Mutating a minibinder against a helix-turn-helix protein

The target was a helix-turn-helix domain-containing protein from Alcaligenaceae.

Target sequence: MDTKPCHEPLLRACHLVGGQAALARLLGVAPSTVNQWVTLVRPIPFERCLGIEAAVAAQVVCEELLPSFNWAALRKRGRARKRRGVAVSELAALDPAHA

Starting binder: SPERARLEEEIIRKQAKLYELMEKYGGAKGKPGPDEESVMEIVEEVMEMKIPDSEDYEIIQQLVNELLNLLEELEELQ

The two are predicted to dock like this:
């Protein structure tokens, strides 16, 4: 029986970009930070999930990376604020179809 | 309605707690309000602050998530 749990969707994202160190460089974080996410020491911060999804062209999505978070609500309200002309670059990244 | 008032009070309470935690990391204390614009302003600030991954951040993230859920509940009452 496999007794070493890990973050399988994040591992898939790492493999797509060339490894944990490669993902760390893309995100601007230390490789140890990515390893802490992979080994389930810390959950992935919700805003980092957006960057990971973008880095892998949505082959791994936020809903896989942090399933407990209400992504539908965040995406819906970010799109609504974008349409009203609120200039918030972080919210624009919330809607992959927007890009 | 009593249901709407309860949800709005809960939103304000969670915003106050969230601002308290954010202040430890240099966040500006904004004015709590139960409206979508006030809630999303806090969410945007959390995203911009790049708060260090910590036990405080886990609480902050949970509060953000709870605020989003409460906005949905308010919308369903309308």
């Amino acid at each position: 029986m496999d007794t070493k749990p890990c973050h399988e969707p994040l591992l898939r994202a790492c493999h797509l970009v060339g490894g944990q160190a490669a993902l760390a460089r893309l995100l601007g974080v230390a490789p140890s930070t990515v390893n802490q996410w992979v080994t389930l020491v810390r959950p992935i911060p919700f805003e980092r999930c957006l960057g990971i999804e973008a880095a892998v062209a949505a082959q791994v999505v936020c809903e896989e990376l942090l399933p407990s978070f209400n992504w539908a609500a965040l995406r819906k309200r970010g799109r609504a604020r974008k349409r009203r002309g609120v200039a918030v670059s972080e919210l624009a990244a919330l809607d992959p179809a927007h890009a | 309605s009593p249901e709407r008032a309860r949800l709005e009070e809960e939103i304000i309470r969670k915003q106050a707690k969230l601002y308290e935690l954010m202040e430890k990391y240099g966040g500006a204390k904004g004015k709590p309000g139960p409206d979508e614009e006030s809630v999303m302003e806090i969410v945007e600030e959390v995203m911009e602050m790049k708060i260090p991954d910590s036990e405080d951040y886990e609480i902050i993230q949970q509060l953000v998530n709870e605020l989003l859920n409460l906005l949905e509940e308010l919308e369903e009452l309308q």

Every structure and binding effect described here came from computation, not from measurement.

We began with p.Gln61Asp in the binder's third helix, and the modelled interaction got stronger. Like glutamine, the shorter aspartate touched target Pro45 and Phe46 and hydrogen-bonded to the Phe46 backbone, although it lost target Phe69 and sat near the like-charged Glu47. Meanwhile, binder Tyr57 gained contact with target Arg42 and a hydrogen bond to the Pro43 backbone, and binder Lys50 reached target Arg48. Perhaps the shorter side chain let this region settle closer. This design became the current lead.

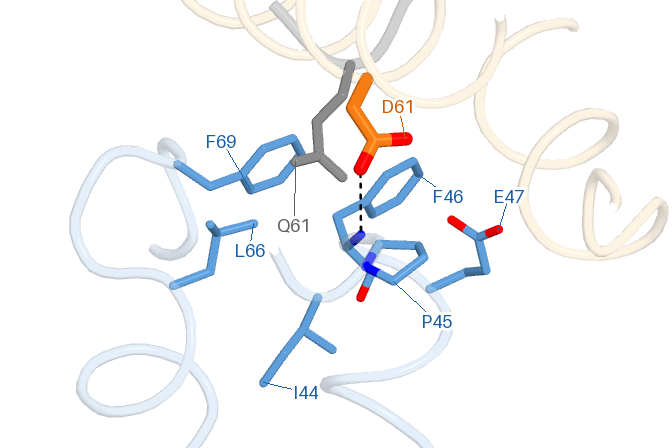
The p.Gln61Asp site near target Pro45, Phe46 and Glu47, with the old side chain gray, the new one orange and target residues blue. Dashes in these pictures mark polar contacts in a single prediction; only those that persist from model to model count as bonds in the text.

The next step paired p.Leu68Lys with p.Glu75Trp and gave a far poorer predicted binder, one that could not be placed reliably on the target. Leu68 had rested against the target's nonpolar Phe69, Ala73 and Leu74, while Glu75 had formed salt bridges with its Lys76 and Arg77. Putting a charge on the greasy patch or removing the acid could each have done harm.

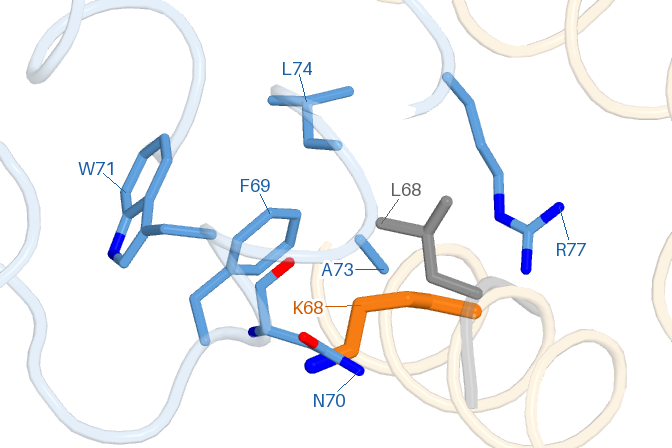
The p.Leu68Lys mutation laid onto the earlier pose, beside target Phe69, Ala73 and Leu74.

With p.Glu37Arg, p.Ile51Met, p.Asp61His and p.Asn65Asp together, the modelled interface deteriorated sharply. At binder position 37, a salt bridge to target Arg81 gave way to neighboring positive charges. His61 lost the hydrogen bond to the target's Phe46 backbone, and Asp65 lost the one to its Ser68 backbone. Position 51 had hardly been in contact. No single culprit could be identified.

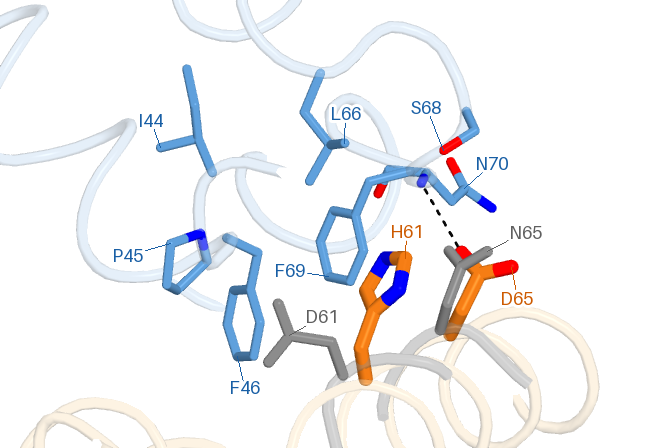
The p.Asp61His and p.Asn65Asp sites with target Phe46, Ser68, Phe69 and Asn70.

Then came p.Glu44Asp in the second helix, which left the modelled interaction about the same. The shorter acid still paired with target Arg81, and although binder Glu37 lost its own bridge to that arginine, there was no clear cost. We kept the current lead.

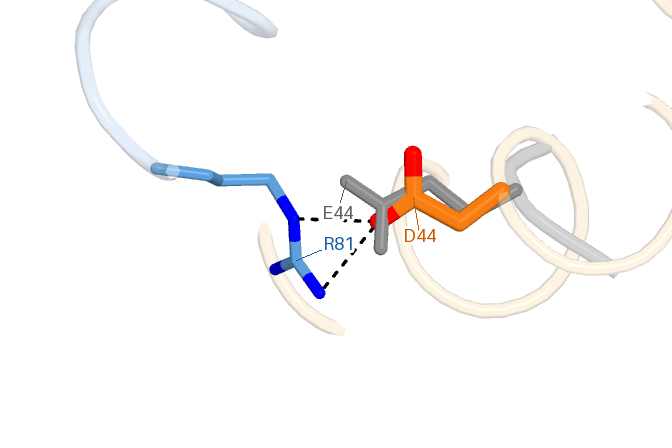
The p.Glu44Asp site facing target Arg81.

Combining p.Met47Ile, p.Lys50Arg, p.Val64Phe and p.Asn65Tyr made the modelled interaction much weaker. Ile47 reached beyond target Phe46 to Leu50 and Leu91, but Arg50 only grazed target Arg48, and Tyr65 gave up asparagine's hydrogen bonds to the target backbone. Phe64 met the same target rings as valine, Phe46 and Phe69, and its bulk may have crowded them. Binder Ser54 and Tyr57 also lost their hydrogen bonds to the target.

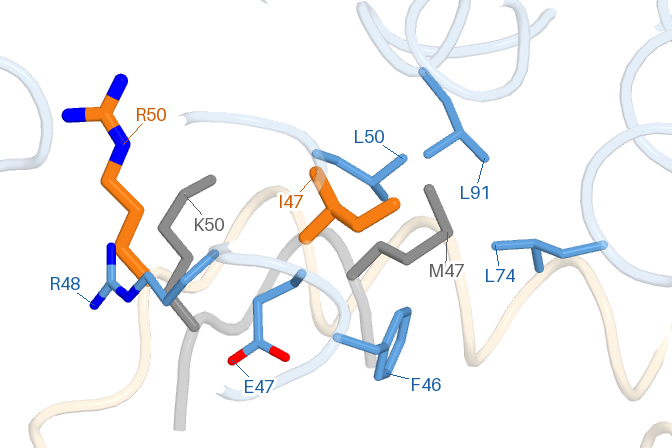
The p.Met47Ile and p.Lys50Arg sites among target Phe46, Arg48, Leu50 and Leu91.

On its own, p.Glu58Asp produced a poorer predicted binder. The salt bridge to target Arg42 survived, but the shorter side chain no longer lay against target Pro43, and binder Tyr57 lost its hydrogen bond to that proline's backbone. Glutamate's length evidently mattered here as well as its charge.

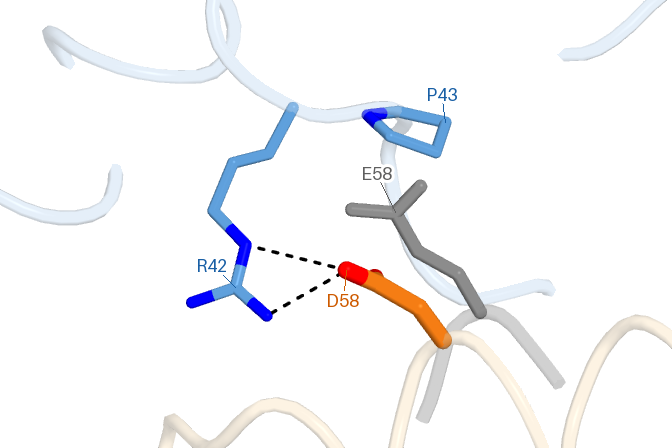
The p.Glu58Asp site beside target Arg42 and Pro43.

After p.Glu37His and p.Asn65Tyr, the modelled interface was essentially no better or worse. His37 had no lasting contact in place of the bridge to target Arg81. Tyr65 traded hydrogen bonds for packing against target Phe69 and Asn70. This suggested that Tyr65 alone had not caused the earlier decline. The current lead stayed.

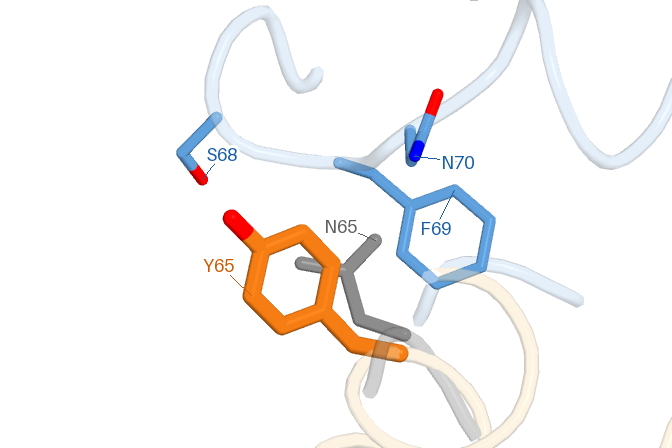
The p.Asn65Tyr site with target Ser68, Phe69 and Asn70.

A much poorer predicted binder emerged from p.Val43Ile, p.Asp61Lys, p.Leu71Ile and p.Glu72His. Lys61 touched target Phe46 without bonding to its backbone, and binder Tyr57 shifted from target Arg42 and Pro43 toward Phe46 and Glu47. His72 lost glutamate's hydrogen bond to target Asn70, while the two isoleucines changed little. Position 61 was a plausible suspect, though it was not tested alone.

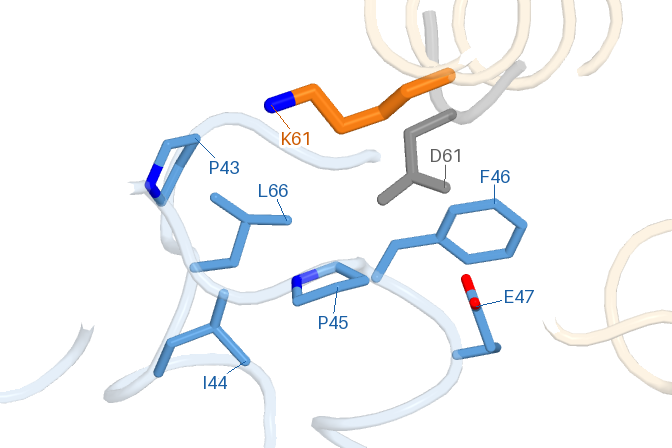
The p.Asp61Lys site near target Pro45, Phe46 and Glu47.

The following step introduced p.Glu37Asp and p.Glu72Val, and the modelled interface improved. Asp37 bridged to target Arg84 as well as Arg81, a natural match for an acid among arginines. Val72 gave up the hydrogen bond to target Asn70 and merely brushed the surface. The added bridge may have helped, but the effects could not be separated. Both mutations entered the current lead.

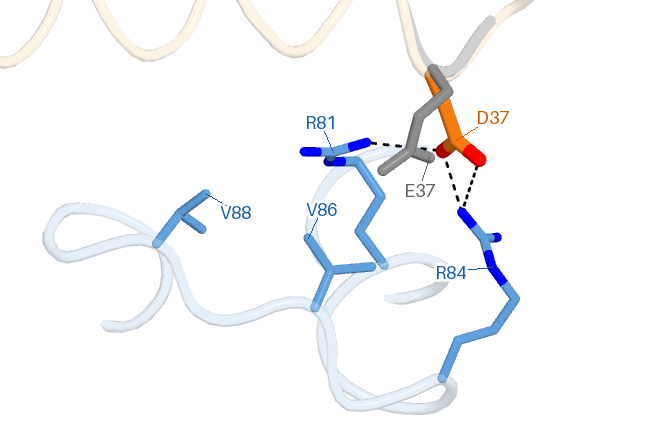
The p.Glu37Asp site with target Arg81 and Arg84.

Next, p.Glu36Arg made the modelled interaction far weaker. Glutamate had lain along target Arg77 and paired with its charge, whereas arginine ended up against the positive target Lys76. Binder Asp37 also lost its salt bridges, and Met40 lost contact with target Arg81. Repulsion probably unsettled this whole stretch of helix.

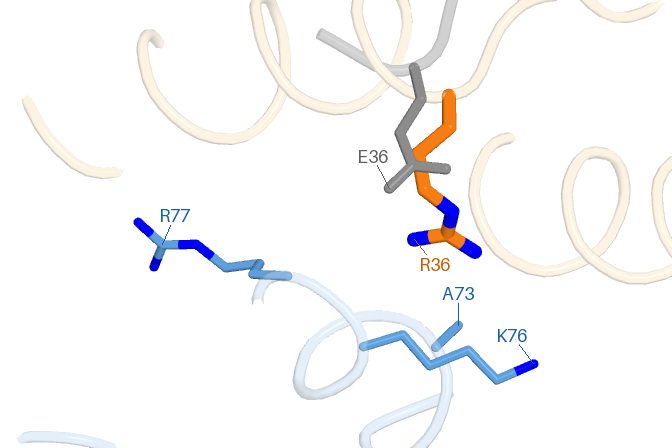
The p.Glu36Arg site beside target Lys76 and Arg77.

With p.Glu23Ala, predicted binding was practically unchanged. This position lay in the binder's first helix, where neither side chain made lasting contact with the target. The mutation was not carried forward.

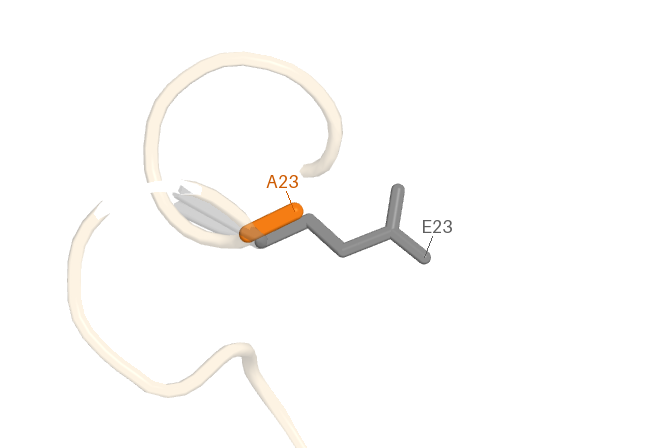
The p.Glu23Ala site, with no target residue close enough to be drawn.

The modelled interaction weakened when p.Asp61Asn was paired with p.Asn69Leu. Asn61 kept the hydrogen bond to the target's Phe46 backbone and removed the like-charge encounter with its Glu47, yet that was not enough. Leu69 could not replace asparagine's hydrogen bond to target Asn70, and binder Tyr57 and Glu58 loosened their hold on target Pro43. Either mutation could have been responsible.

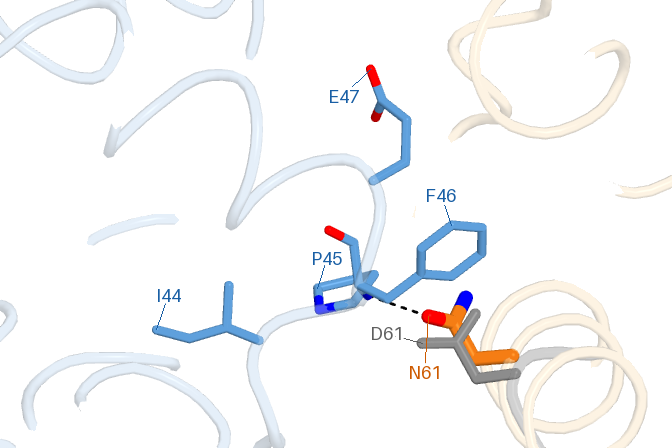
The p.Asp61Asn site with target Pro45, Phe46 and Glu47.

The mutation p.Leu71Glu gave a comparable predicted binder. Leucine had leaned against target Arg77. Glutamate might have paired with that arginine, but it only grazed it, and binder Asp61 lost contact with target Pro45. A nearby opposite charge did not guarantee a salt bridge, and leucine stayed.

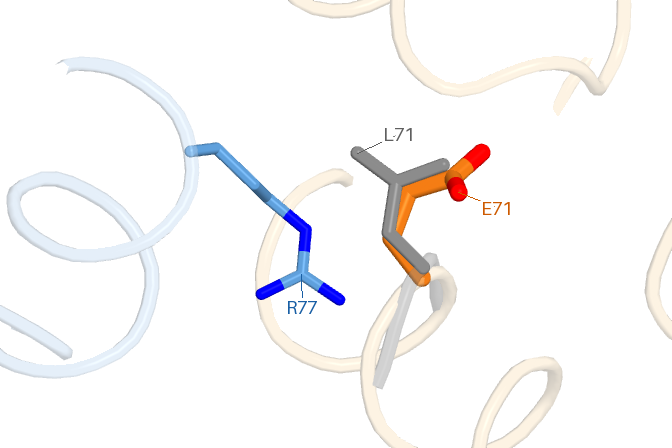
The p.Leu71Glu site next to target Arg77.

Under p.Glu36Asp, p.Asp37His, p.Asp61Pro and p.Leu68Ser, the modelled interface deteriorated severely, leaving no trustworthy arrangement of the complex. The old residues had engaged the target's Arg77, its Arg81 and Arg84, its Phe46 backbone and its Phe69 patch, respectively. Proline tends to disrupt helices, and serine offers little nonpolar surface, but these were only possible causes.

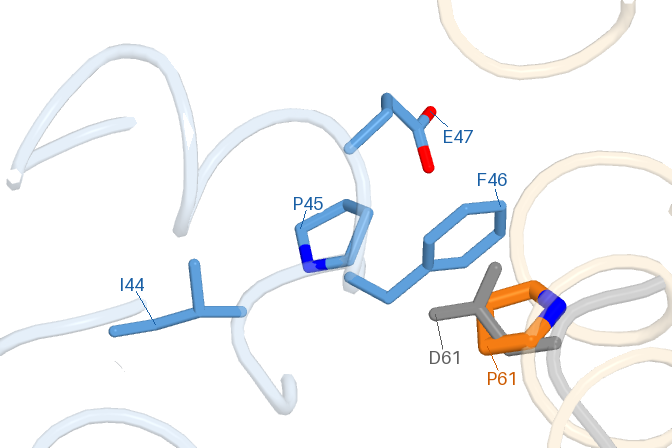
The p.Asp61Pro site near target Pro45, Phe46 and Glu47.

Together, p.Pro2Asn, p.Ala16Arg, p.Val43Ile and p.Met47Ile yielded a better predicted binder. Positions 2 and 16 had no lasting target contact before or after. Ile43 settled against target Phe46, which valine had only brushed. Ile47 kept target Phe46, Leu50 and Glu90, and exchanged Leu94 for Glu47 and Leu91. Snugger nonpolar packing was a reasonable explanation, although each isoleucine had also appeared in a much weaker predicted combination, and neither was tested alone. All four mutations joined the current lead.

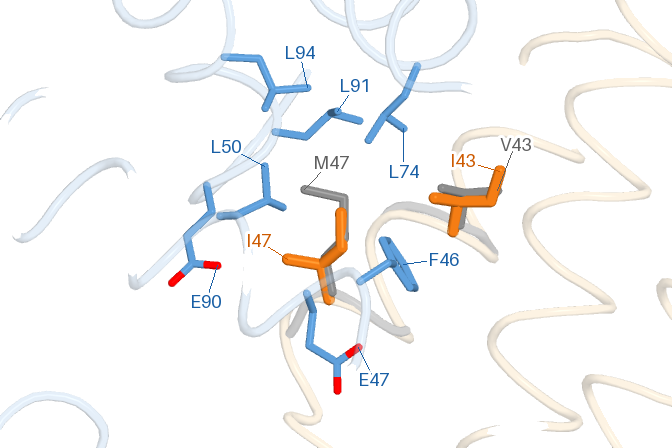
The p.Met47Ile and p.Val43Ile sites around target Phe46, Leu50 and Leu91.

The combination of p.Glu58Tyr, p.Asp61Glu, p.Leu68Thr and p.Leu71Arg greatly weakened the modelled interaction. Tyr58 lost the salt bridge to target Arg42. Glu61 kept the bond to the target's Phe46 backbone but left Pro45 for Phe69. Thr68 lost target Phe69 and only skimmed Ala73 and Leu74, while Arg71 put a positive charge beside target Arg77. Several of these changes could have contributed.

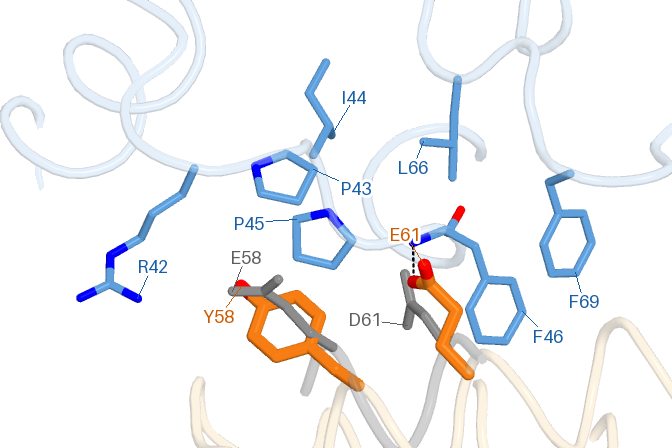
The p.Asp61Glu and p.Glu58Tyr sites with target Arg42, Pro43, Phe46 and Phe69.

With p.Glu44Ile, p.Ile47Asp, p.Glu48Tyr and p.Leu68Val, we obtained a far poorer predicted binder whose placement was uncertain. Glu44 had paired with target Arg81, and Glu48 had touched target Ser89. Ile47 and Leu68 had covered the patches around target Phe46 and Phe69. An acid on the first patch and a shorter side chain on the second were likely liabilities, though neither was isolated.

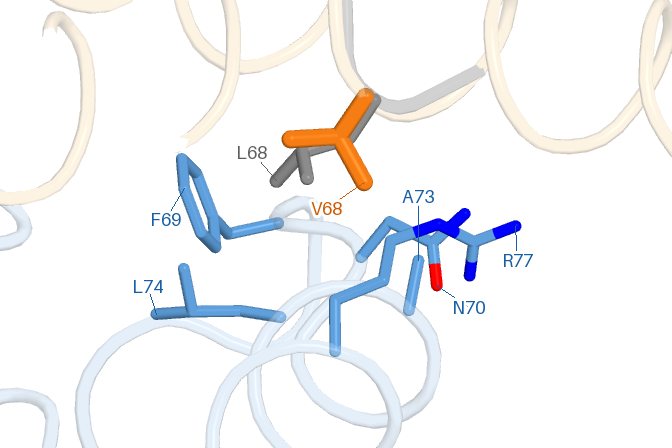
The p.Leu68Val mutation laid onto the earlier pose, beside target Phe69, Ala73 and Leu74.

The best design overall carried p.Pro2Asn, p.Ala16Arg, p.Glu37Asp, p.Val43Ile, p.Met47Ile, p.Gln61Asp and p.Glu72Val. It was a far better predicted binder than the starting design, with a confidently modelled interface.

Final binder: SNERARLEEEIIRKQRKLYELMEKYGGAKGKPGPDEDSVMEIIEEVIEMKIPDSEDYEIIDQLVNELLNLLVELEELQ

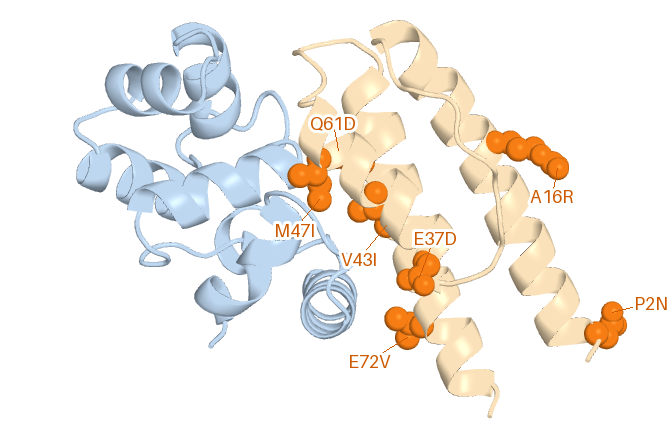
The whole final complex, with the target pale blue, the binder pale orange and side chains that differ from the start as orange spheres.

So what did this target want? The predictions favored a nonpolar center: binder Ile43, Val46, Ile47 and Val64 around target Phe46, and Leu68 against target Phe69, Ala73 and Leu74. Every design that replaced Leu68 fared much worse, though always with other mutations present.

Around that center, the predictions favored acids facing the target's basic residues: binder Glu36 and Glu75 at Arg77, Asp37 and Glu44 near Arg81, and Glu58 at Arg42. Position 44 tolerated either acid, whereas position 58 preferred the longer glutamate. At position 61, they favored a short aspartate bonded to the target's Phe46 backbone, with binder Tyr57 nestled against target Arg42 and Pro43. Binder Asn65 and Asn69 supplied hydrogen bonds around target Asn70, although position 65 also tolerated tyrosine.

The predictions argued against positive charges facing the target's arginine-rich surface, most clearly at binder position 36, and, less directly, against charged or undersized side chains on its nonpolar patches.